# A minibinder against a DUF4241 domain-containing protein

The target is a DUF4241 domain-containing protein from Bacillota.

Target sequence: MRKTKIGVMDFHGSVDITDPCYDKDVWCRMNNVKISEGEYACYVWRHTDKGKYEDGTPYSYLLVGAIGIYRNGDIPRQKDMEEIGSIGVDAGLAGFFHNKPDYSDEEWGRFCDRVRNGDAWLIEDGFYSSSGYGDGCYGVYAYKQDGAITALELRFL

Starting binder: MELRYLSVEEQERAIREYLENEKGIVVEEIQVTPVGRRVNFLVFGRYRETNRPMRKVVSVRRA

This is the structural model for those sequences.
Amino acid sequence: MRKTKIGVMDFHGSVDITDPCYDKDVWCRMNNVKISEGEYACYVWRHTDKGKYEDGTPYSYLLVGAIGIYRNGDIPRQKDMEEIGSIGVDAGLAGFFHNKPDYSDEEWGRFCDRVRNGDAWLIEDGFYSSSGYGDGCYGVYAYKQDGAITALELRFL
Amino acid sequence: MELRYLSVEEQERAIREYLENEKGIVVEEIQVTPVGRRVNFLVFGRYRETNRPMRKVVSVRRA
């Protein structure tokens, strides 16, 4: 996969990891995950798949395969990260939120409008993306330094 | 008939009909994205009974 830095965001000791369609009491999300205080580089990992259909027609496409947040831009090797949990996806979206609230219908509608185009967003509420092939269950991976999380990856592939 | 044997246009129609007839969703937009041997159908709509907005991705294999 190829990485693209979308920007930086300060995280203040915790993060919600969720599809934004879920209210806080839904078991398919991870709430208040403790992470190191600081500035995180926010990256999208895109997969380019190339091949041929059975009739020999070539194809090529880009897919969001993962998103990650990395303190001070220090990207660990993917094999050095451990799975710490998983989340569900029902709206084809997932990401890292400062505090993802229960949305009213109007708030959810505005969120959907905000994400109508594109595949990744770094906005005041968090960093989130399309979830690869869409709905499913996806692992969350962490890198720890001195017992504290300094990187998180949400992997769709 | 399984969706994977249908054309992309037939798959879209089947997905729309299913969501509208079986799930009570008023479909407002479907964005179609081929992703290799799959096609992603990004659906925007509302639930008929509550008018609550909904968003969903249906990913379908191509035979």

All structures here are predicted, and every verdict on binding is computed from their interfaces rather than measured.

## The binder's second and third strands

The first candidate changes Phe44 to Trp, Arg52 to His and Ala63 to Ser, and predicted binding is reduced. Trp44 still lies against the target's Arg116, and Ser63 stays peripheral, but His52 offers the target's Asp105 a hydrogen bond where arginine made a salt bridge. Binder Gln31 and Asn40 also lose hydrogen bonds to the target backbone. The lost charge pair may matter, though it is not tested alone.

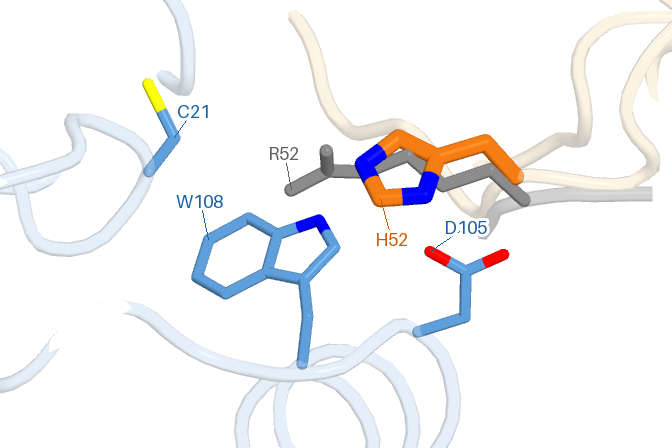
Arg52 to His near target Asp105 and Trp108, with the old side chain gray, the new one orange and target residues blue. These views use one predicted model apiece and draw its polar contacts as dashes; the text follows the consensus of the predictions, so the two can differ.

It would seem that Ser59 to Val leaves predicted affinity far lower. The serine, on the third strand, rests against the target's Tyr133; with valine, the binder cannot be placed reliably. A branched, nonpolar side chain probably fits poorly here.

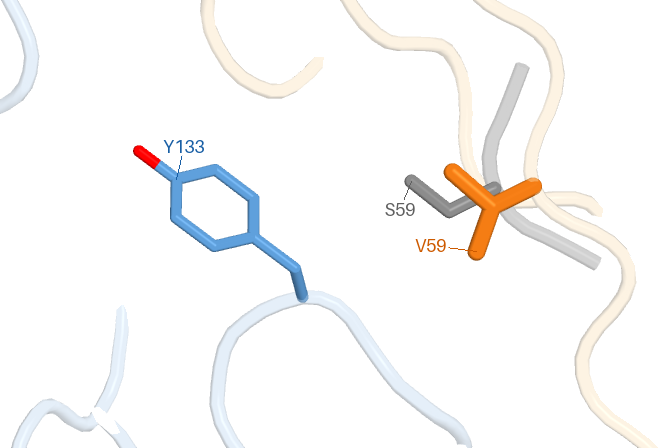
Ser59 to Val beside target Tyr133.

In silico, Lys56 to Arg should lower affinity sharply. The lysine forms salt bridges with the target's Asp90 and Asp135, and although arginine keeps the charge, no dependable complex emerges. The contacts do not explain why.

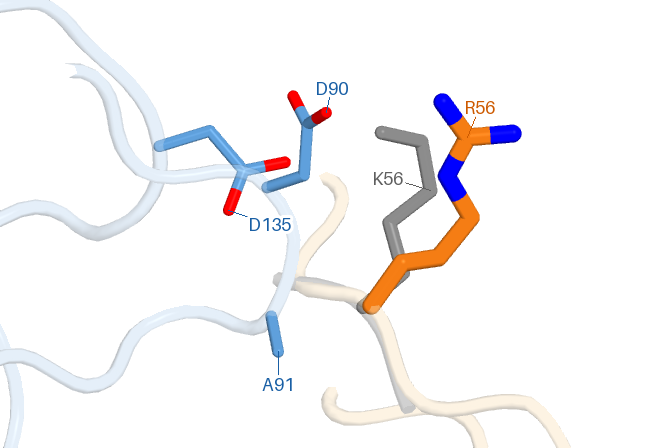
Lys56 to Arg with target Asp90, Ala91 and Asp135.

Following Pro53 to Gln, predicted binding is greatly reduced. The proline sits against Asp105 and Gly109 of a target helix, its backbone hydrogen-bonded to Trp108. The glutamine variant has no convincing docking, suggesting that the compact ring suits the shallow surface over that glycine.

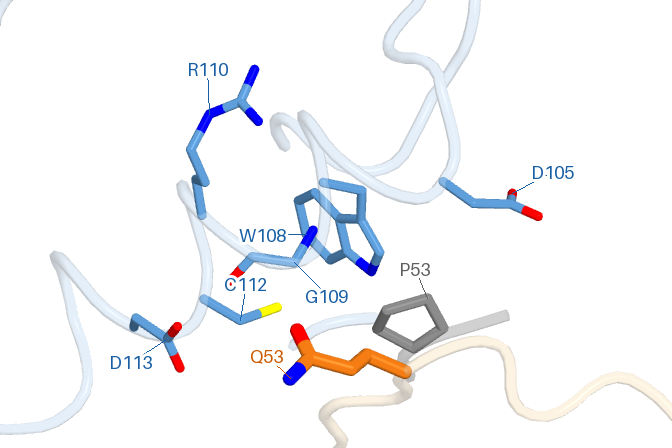
Pro53 to Gln near target Asp105, Trp108 and Gly109.

Combining Phe44 to Ala, Lys56 to Asn and Ala63 to Pro appears to leave modelled affinity much lower. The binder's position becomes uncertain. It gives up both the ring against the target's Arg116 and the charge facing Asp90 and Asp135, so the blame cannot be assigned.

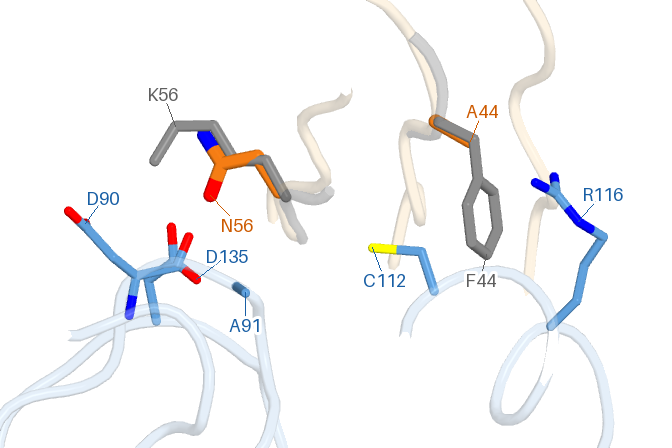
Lys56 to Asn and Phe44 to Ala, overlaid on the earlier pose, with target Asp90, Arg116 and Asp135.

In silico, Arg38 to Trp with Ala63 to Phe should weaken binding considerably. Arg38, on the second strand, lies against the target's Tyr133, while the terminal Ala63 only grazes its Glu54. With both aromatics present, no trustworthy arrangement is found, and either could be responsible.

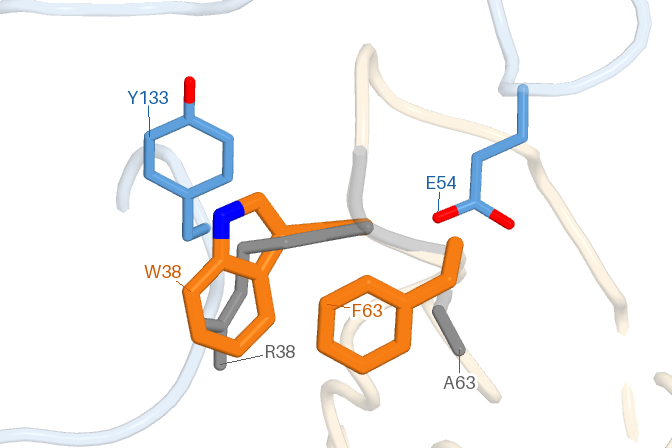
Ala63 to Phe and Arg38 to Trp with target Glu54 and Tyr133.

## Around the target's Asp135, Ala91 and Arg116

Following Asn40 to Met, Lys56 to Arg and Val58 to Leu, predicted binding is enhanced, and this becomes the best design so far. Met40 loses a hydrogen bond to the target's Gly132 backbone but keeps contact with Tyr133, a reasonable partner for a flexible, nonpolar side chain. Arg56 and Leu58 only brush the target, while binder Val57 gains a backbone-to-backbone hydrogen bond with target Asp135. That strand-like pairing may offset the lost Lys56 salt bridges. Since Arg56 alone was harmful, its effect evidently depends on its neighbours.

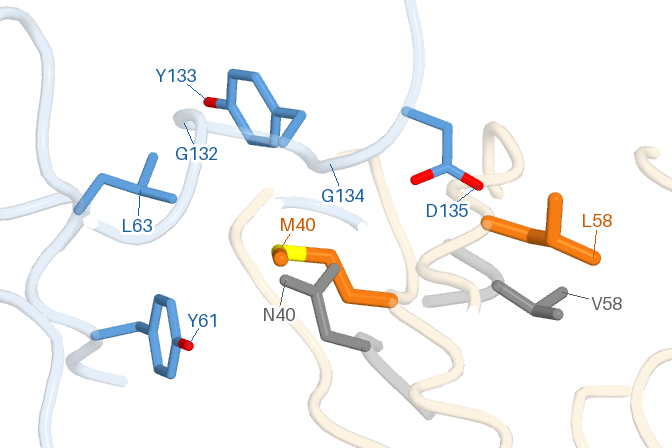
Asn40 to Met and Val58 to Leu near target Gly132, Tyr133 and Asp135.

It would seem that Glu29 to Gly with Arg55 to Glu leaves predicted affinity far lower. Glu29 had a salt bridge with the target's Arg116; Arg55 hydrogen-bonded to its Ala91 backbone and lay along Leu93 and Cys112. The variant finds no reliable placement, plausibly in part because glutamate cannot donate that hydrogen bond.

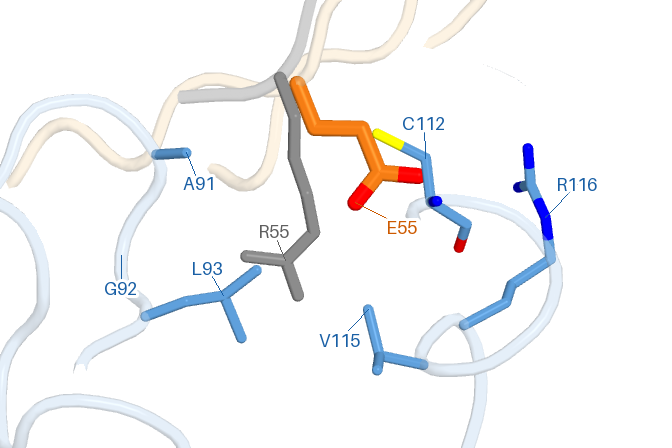
Arg55 to Glu, overlaid on the earlier pose, with target Ala91, Leu93 and Cys112.

In silico, Phe44 to Glu should raise affinity, and it is carried forward. Where the ring merely leaned on the target's Arg116, the carboxylate forms a salt bridge, taking over from binder Glu29. Elsewhere, binder Gly36 hydrogen-bonds to target Tyr53, and binder Arg56 to the target's Asp90 backbone. Arg116 seems better served by an opposite charge at position 44 than by an aromatic face.

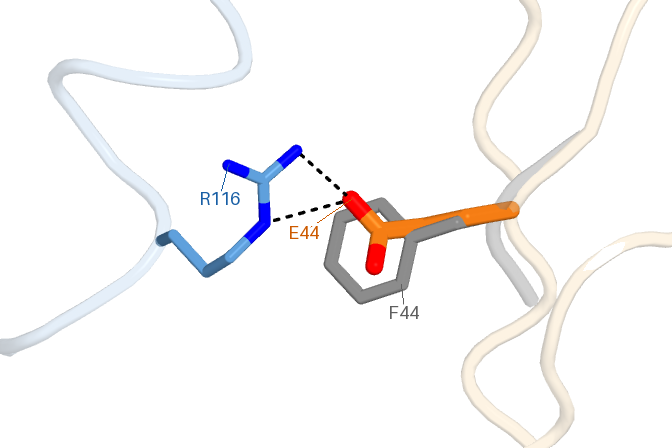
Phe44 to Glu beside target Arg116.

Following Val35 to Tyr and Arg55 to Leu, predicted binding is greatly reduced. Val35, on the first strand, nestles among the target's Asp49, Tyr59 and Tyr61, where tyrosine may be too large. Leucine cannot reproduce Arg55's hydrogen bond to target Ala91. No credible complex remains to distinguish these explanations.

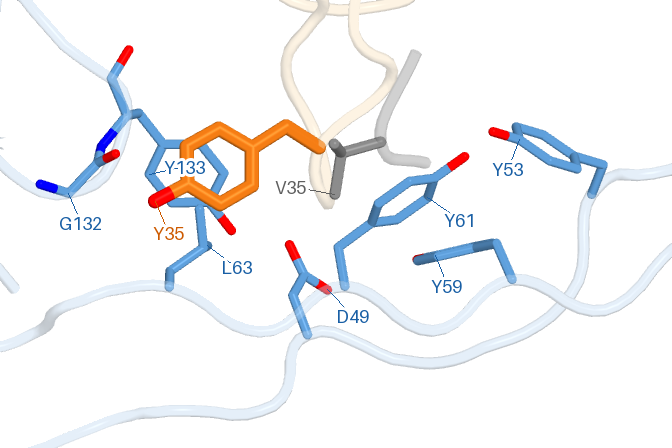
Val35 to Tyr, overlaid on the earlier pose, among target Asp49, Tyr53, Tyr59 and Tyr61.

## Along the third strand

Ser59 to Val, now made in the best design so far, appears to leave modelled affinity much lower. The binder shifts, and the valine fails to maintain serine's contact with target Tyr133. Binder Arg52 and Arg56 lose hydrogen bonds to the backbones of target Tyr103 and Asp90, respectively. Valine thus fares badly in both backgrounds.

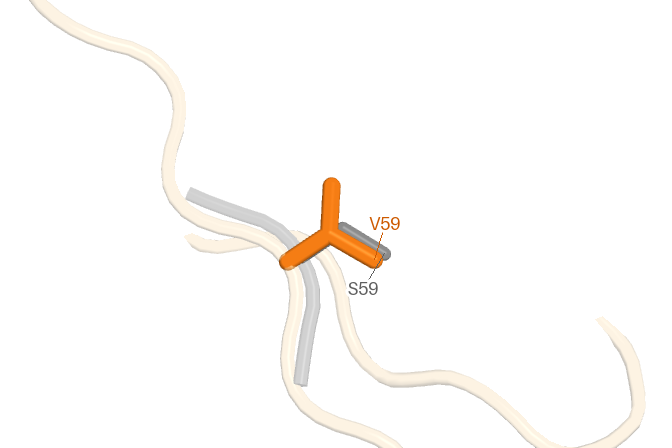
Ser59 to Val, with the old binder overlaid on the new pose and no target residue near enough to draw.

In silico, Arg38 to Trp, Pro53 to Leu and Arg56 to His together should lower affinity sharply. Trp38 retains contact with the target's Tyr133, and His56 hydrogen-bonds to its Asp90 and Asp135, without arginine's salt bridge to the latter. Leu53 keeps the backbone bond to target Trp108 but touches Cys112 instead of Asp105 and Gly109. Losing proline's close fit may contribute, as with glutamine.

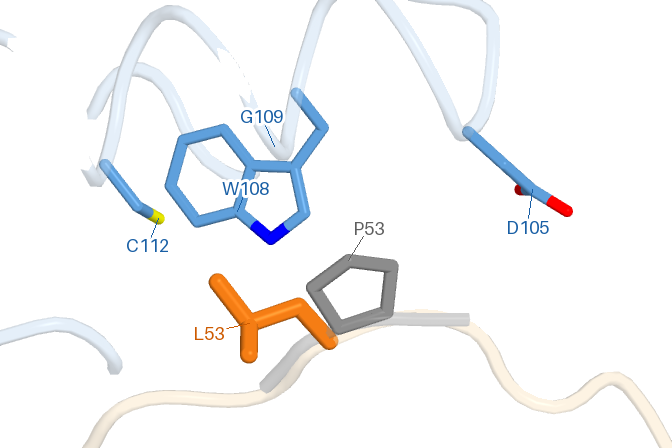
Pro53 to Leu with target Asp105, Trp108, Gly109 and Cys112.

Following Lys23 to Glu and Ser59 to Asn, predicted binding is enhanced, and both substitutions are kept. Position 23, in the binder's helix, makes no lasting target contact before or after. Asn59 stays against the target's Tyr133 and adds a hydrogen bond from its own backbone to Asp135. Binder Val57 now pairs with the backbone of target Asp90 as well, although Arg56 loses its polar contacts. Asn59 is the likelier contributor, but it is not isolated.

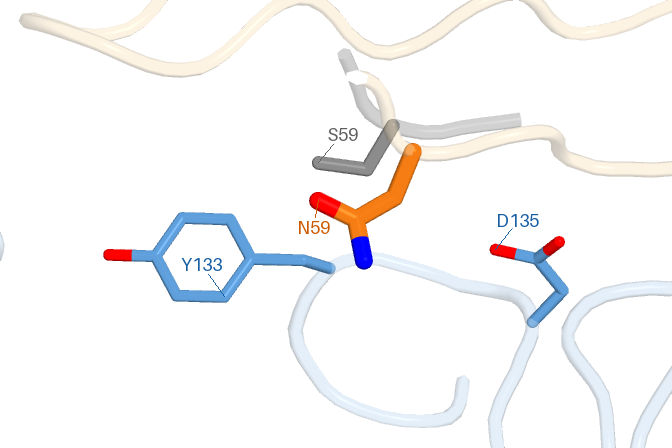
Ser59 to Asn with target Tyr133 and Asp135.

It would seem that Arg55 to Tyr leaves predicted affinity far lower. The binder no longer docks convincingly. Arginine runs along the target's Ala91, Leu93 and Cys112 and hydrogen-bonds to the Ala91 backbone, a combination of reach and polarity that a rigid ring probably cannot match.

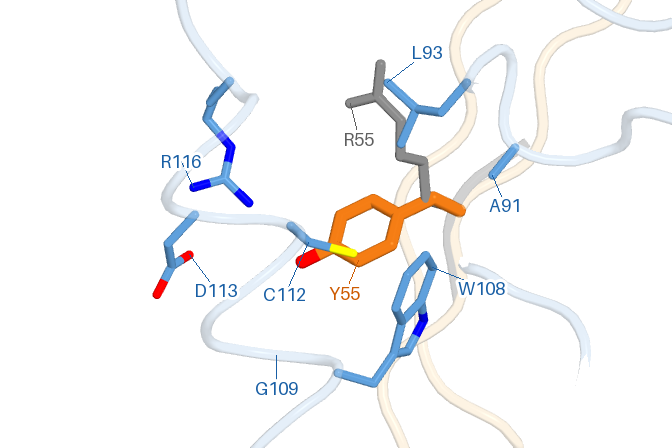
Arg55 to Tyr, overlaid on the earlier pose, with target Ala91, Leu93 and Cys112.

## The target's tyrosines and nearby loops

In silico, Gly36 to Phe, Pro53 to Ala and Asn59 to Val together should weaken binding considerably. The prediction settles on no clear complex. The substitutions add bulk to the loop that hydrogen-bonds to target Tyr53, remove the proline from the target helix and put valine beside target Tyr133. Given its earlier showing, valine alone might suffice.

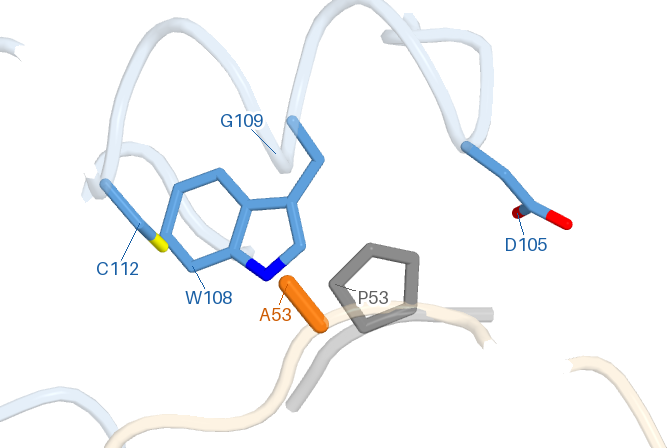
Pro53 to Ala near target Asp105, Trp108 and Gly109.

Following Val35 to Ser, predicted binding is greatly reduced. Serine still touches the target's Tyr61 but not Asp49 or Tyr59, and the neighbouring binder Gly36 loses its hydrogen bond to target Tyr53. Valine's methyl groups probably fill this niche and steady the adjoining loop.

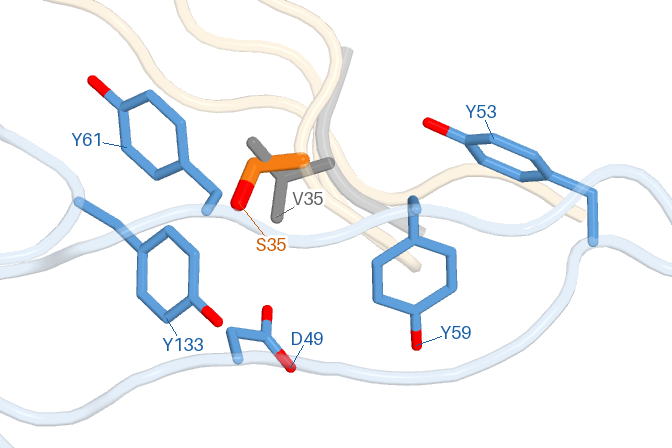
Val35 to Ser among target Asp49, Tyr53, Tyr59 and Tyr61.

Combining Val57 to Tyr, Leu58 to Asn and Asn59 to Leu appears to leave modelled affinity much lower. Tyr57 gains a hydrogen bond to the target's Tyr61 but gives up contact with Ala91 and backbone pairing with Asp90. Asn58 sits closer to target Asp135, while Leu59 stays on Tyr133 but loses its backbone bond to Asp135. The new contacts apparently fail to compensate for the weaker backbone network.

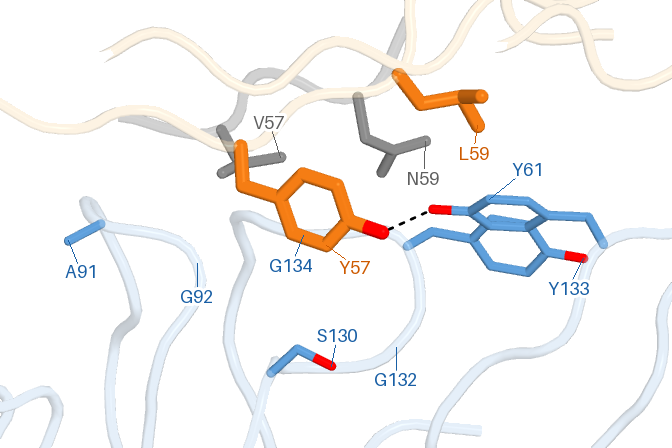
Val57 to Tyr and Asn59 to Leu with target Tyr61, Ala91 and Tyr133.

## What the target wants from a binder

The best design overall carries Lys23 to Glu, Asn40 to Met, Phe44 to Glu, Lys56 to Arg, Val58 to Leu and Ser59 to Asn. It has a confidently modelled interface and is predicted to bind far better than the starting design.

Final binder: MELRYLSVEEQERAIREYLENEEGIVVEEIQVTPVGRRVMFLVEGRYRETNRPMRRVLNVRRA

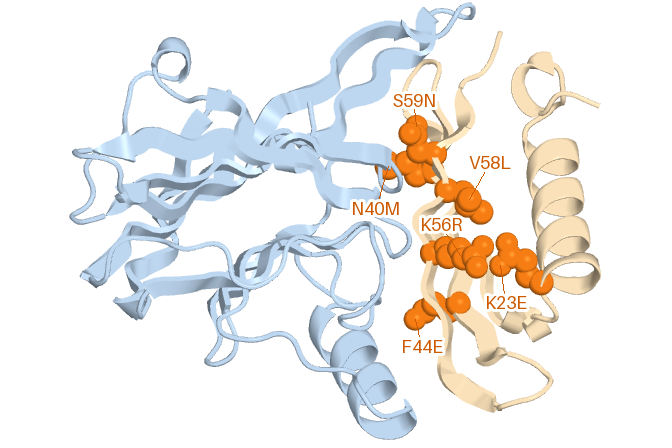
The final complex, with the target pale blue, the binder pale orange and side chains that differ from the start shown as orange spheres.

The predictions favor a binder whose third strand carries the interface. They favor proline at 53 against the target's Gly109, arginine at 55 reaching its Ala91 backbone, and valine at 57 pairing with the backbones of its Asp90 and Asp135. Position 59 does best with a small polar residue, serine or asparagine, beside target Tyr133, which binder Arg38 and Met40 also contact.

Around that core, they favor valine at 35 among the target's Tyr59 and Tyr61, glutamate at 44 facing its Arg116 and, less certainly, arginine at 52 facing its Asp105. They disfavor branched nonpolar residues at 59, serine at 35, and every replacement tried for Pro53 or Arg55. Large aromatics at 35, 36, 38 and 57 are suspect, though tested only in combination, and arginine at 56 is favored only alongside Met40 and Leu58.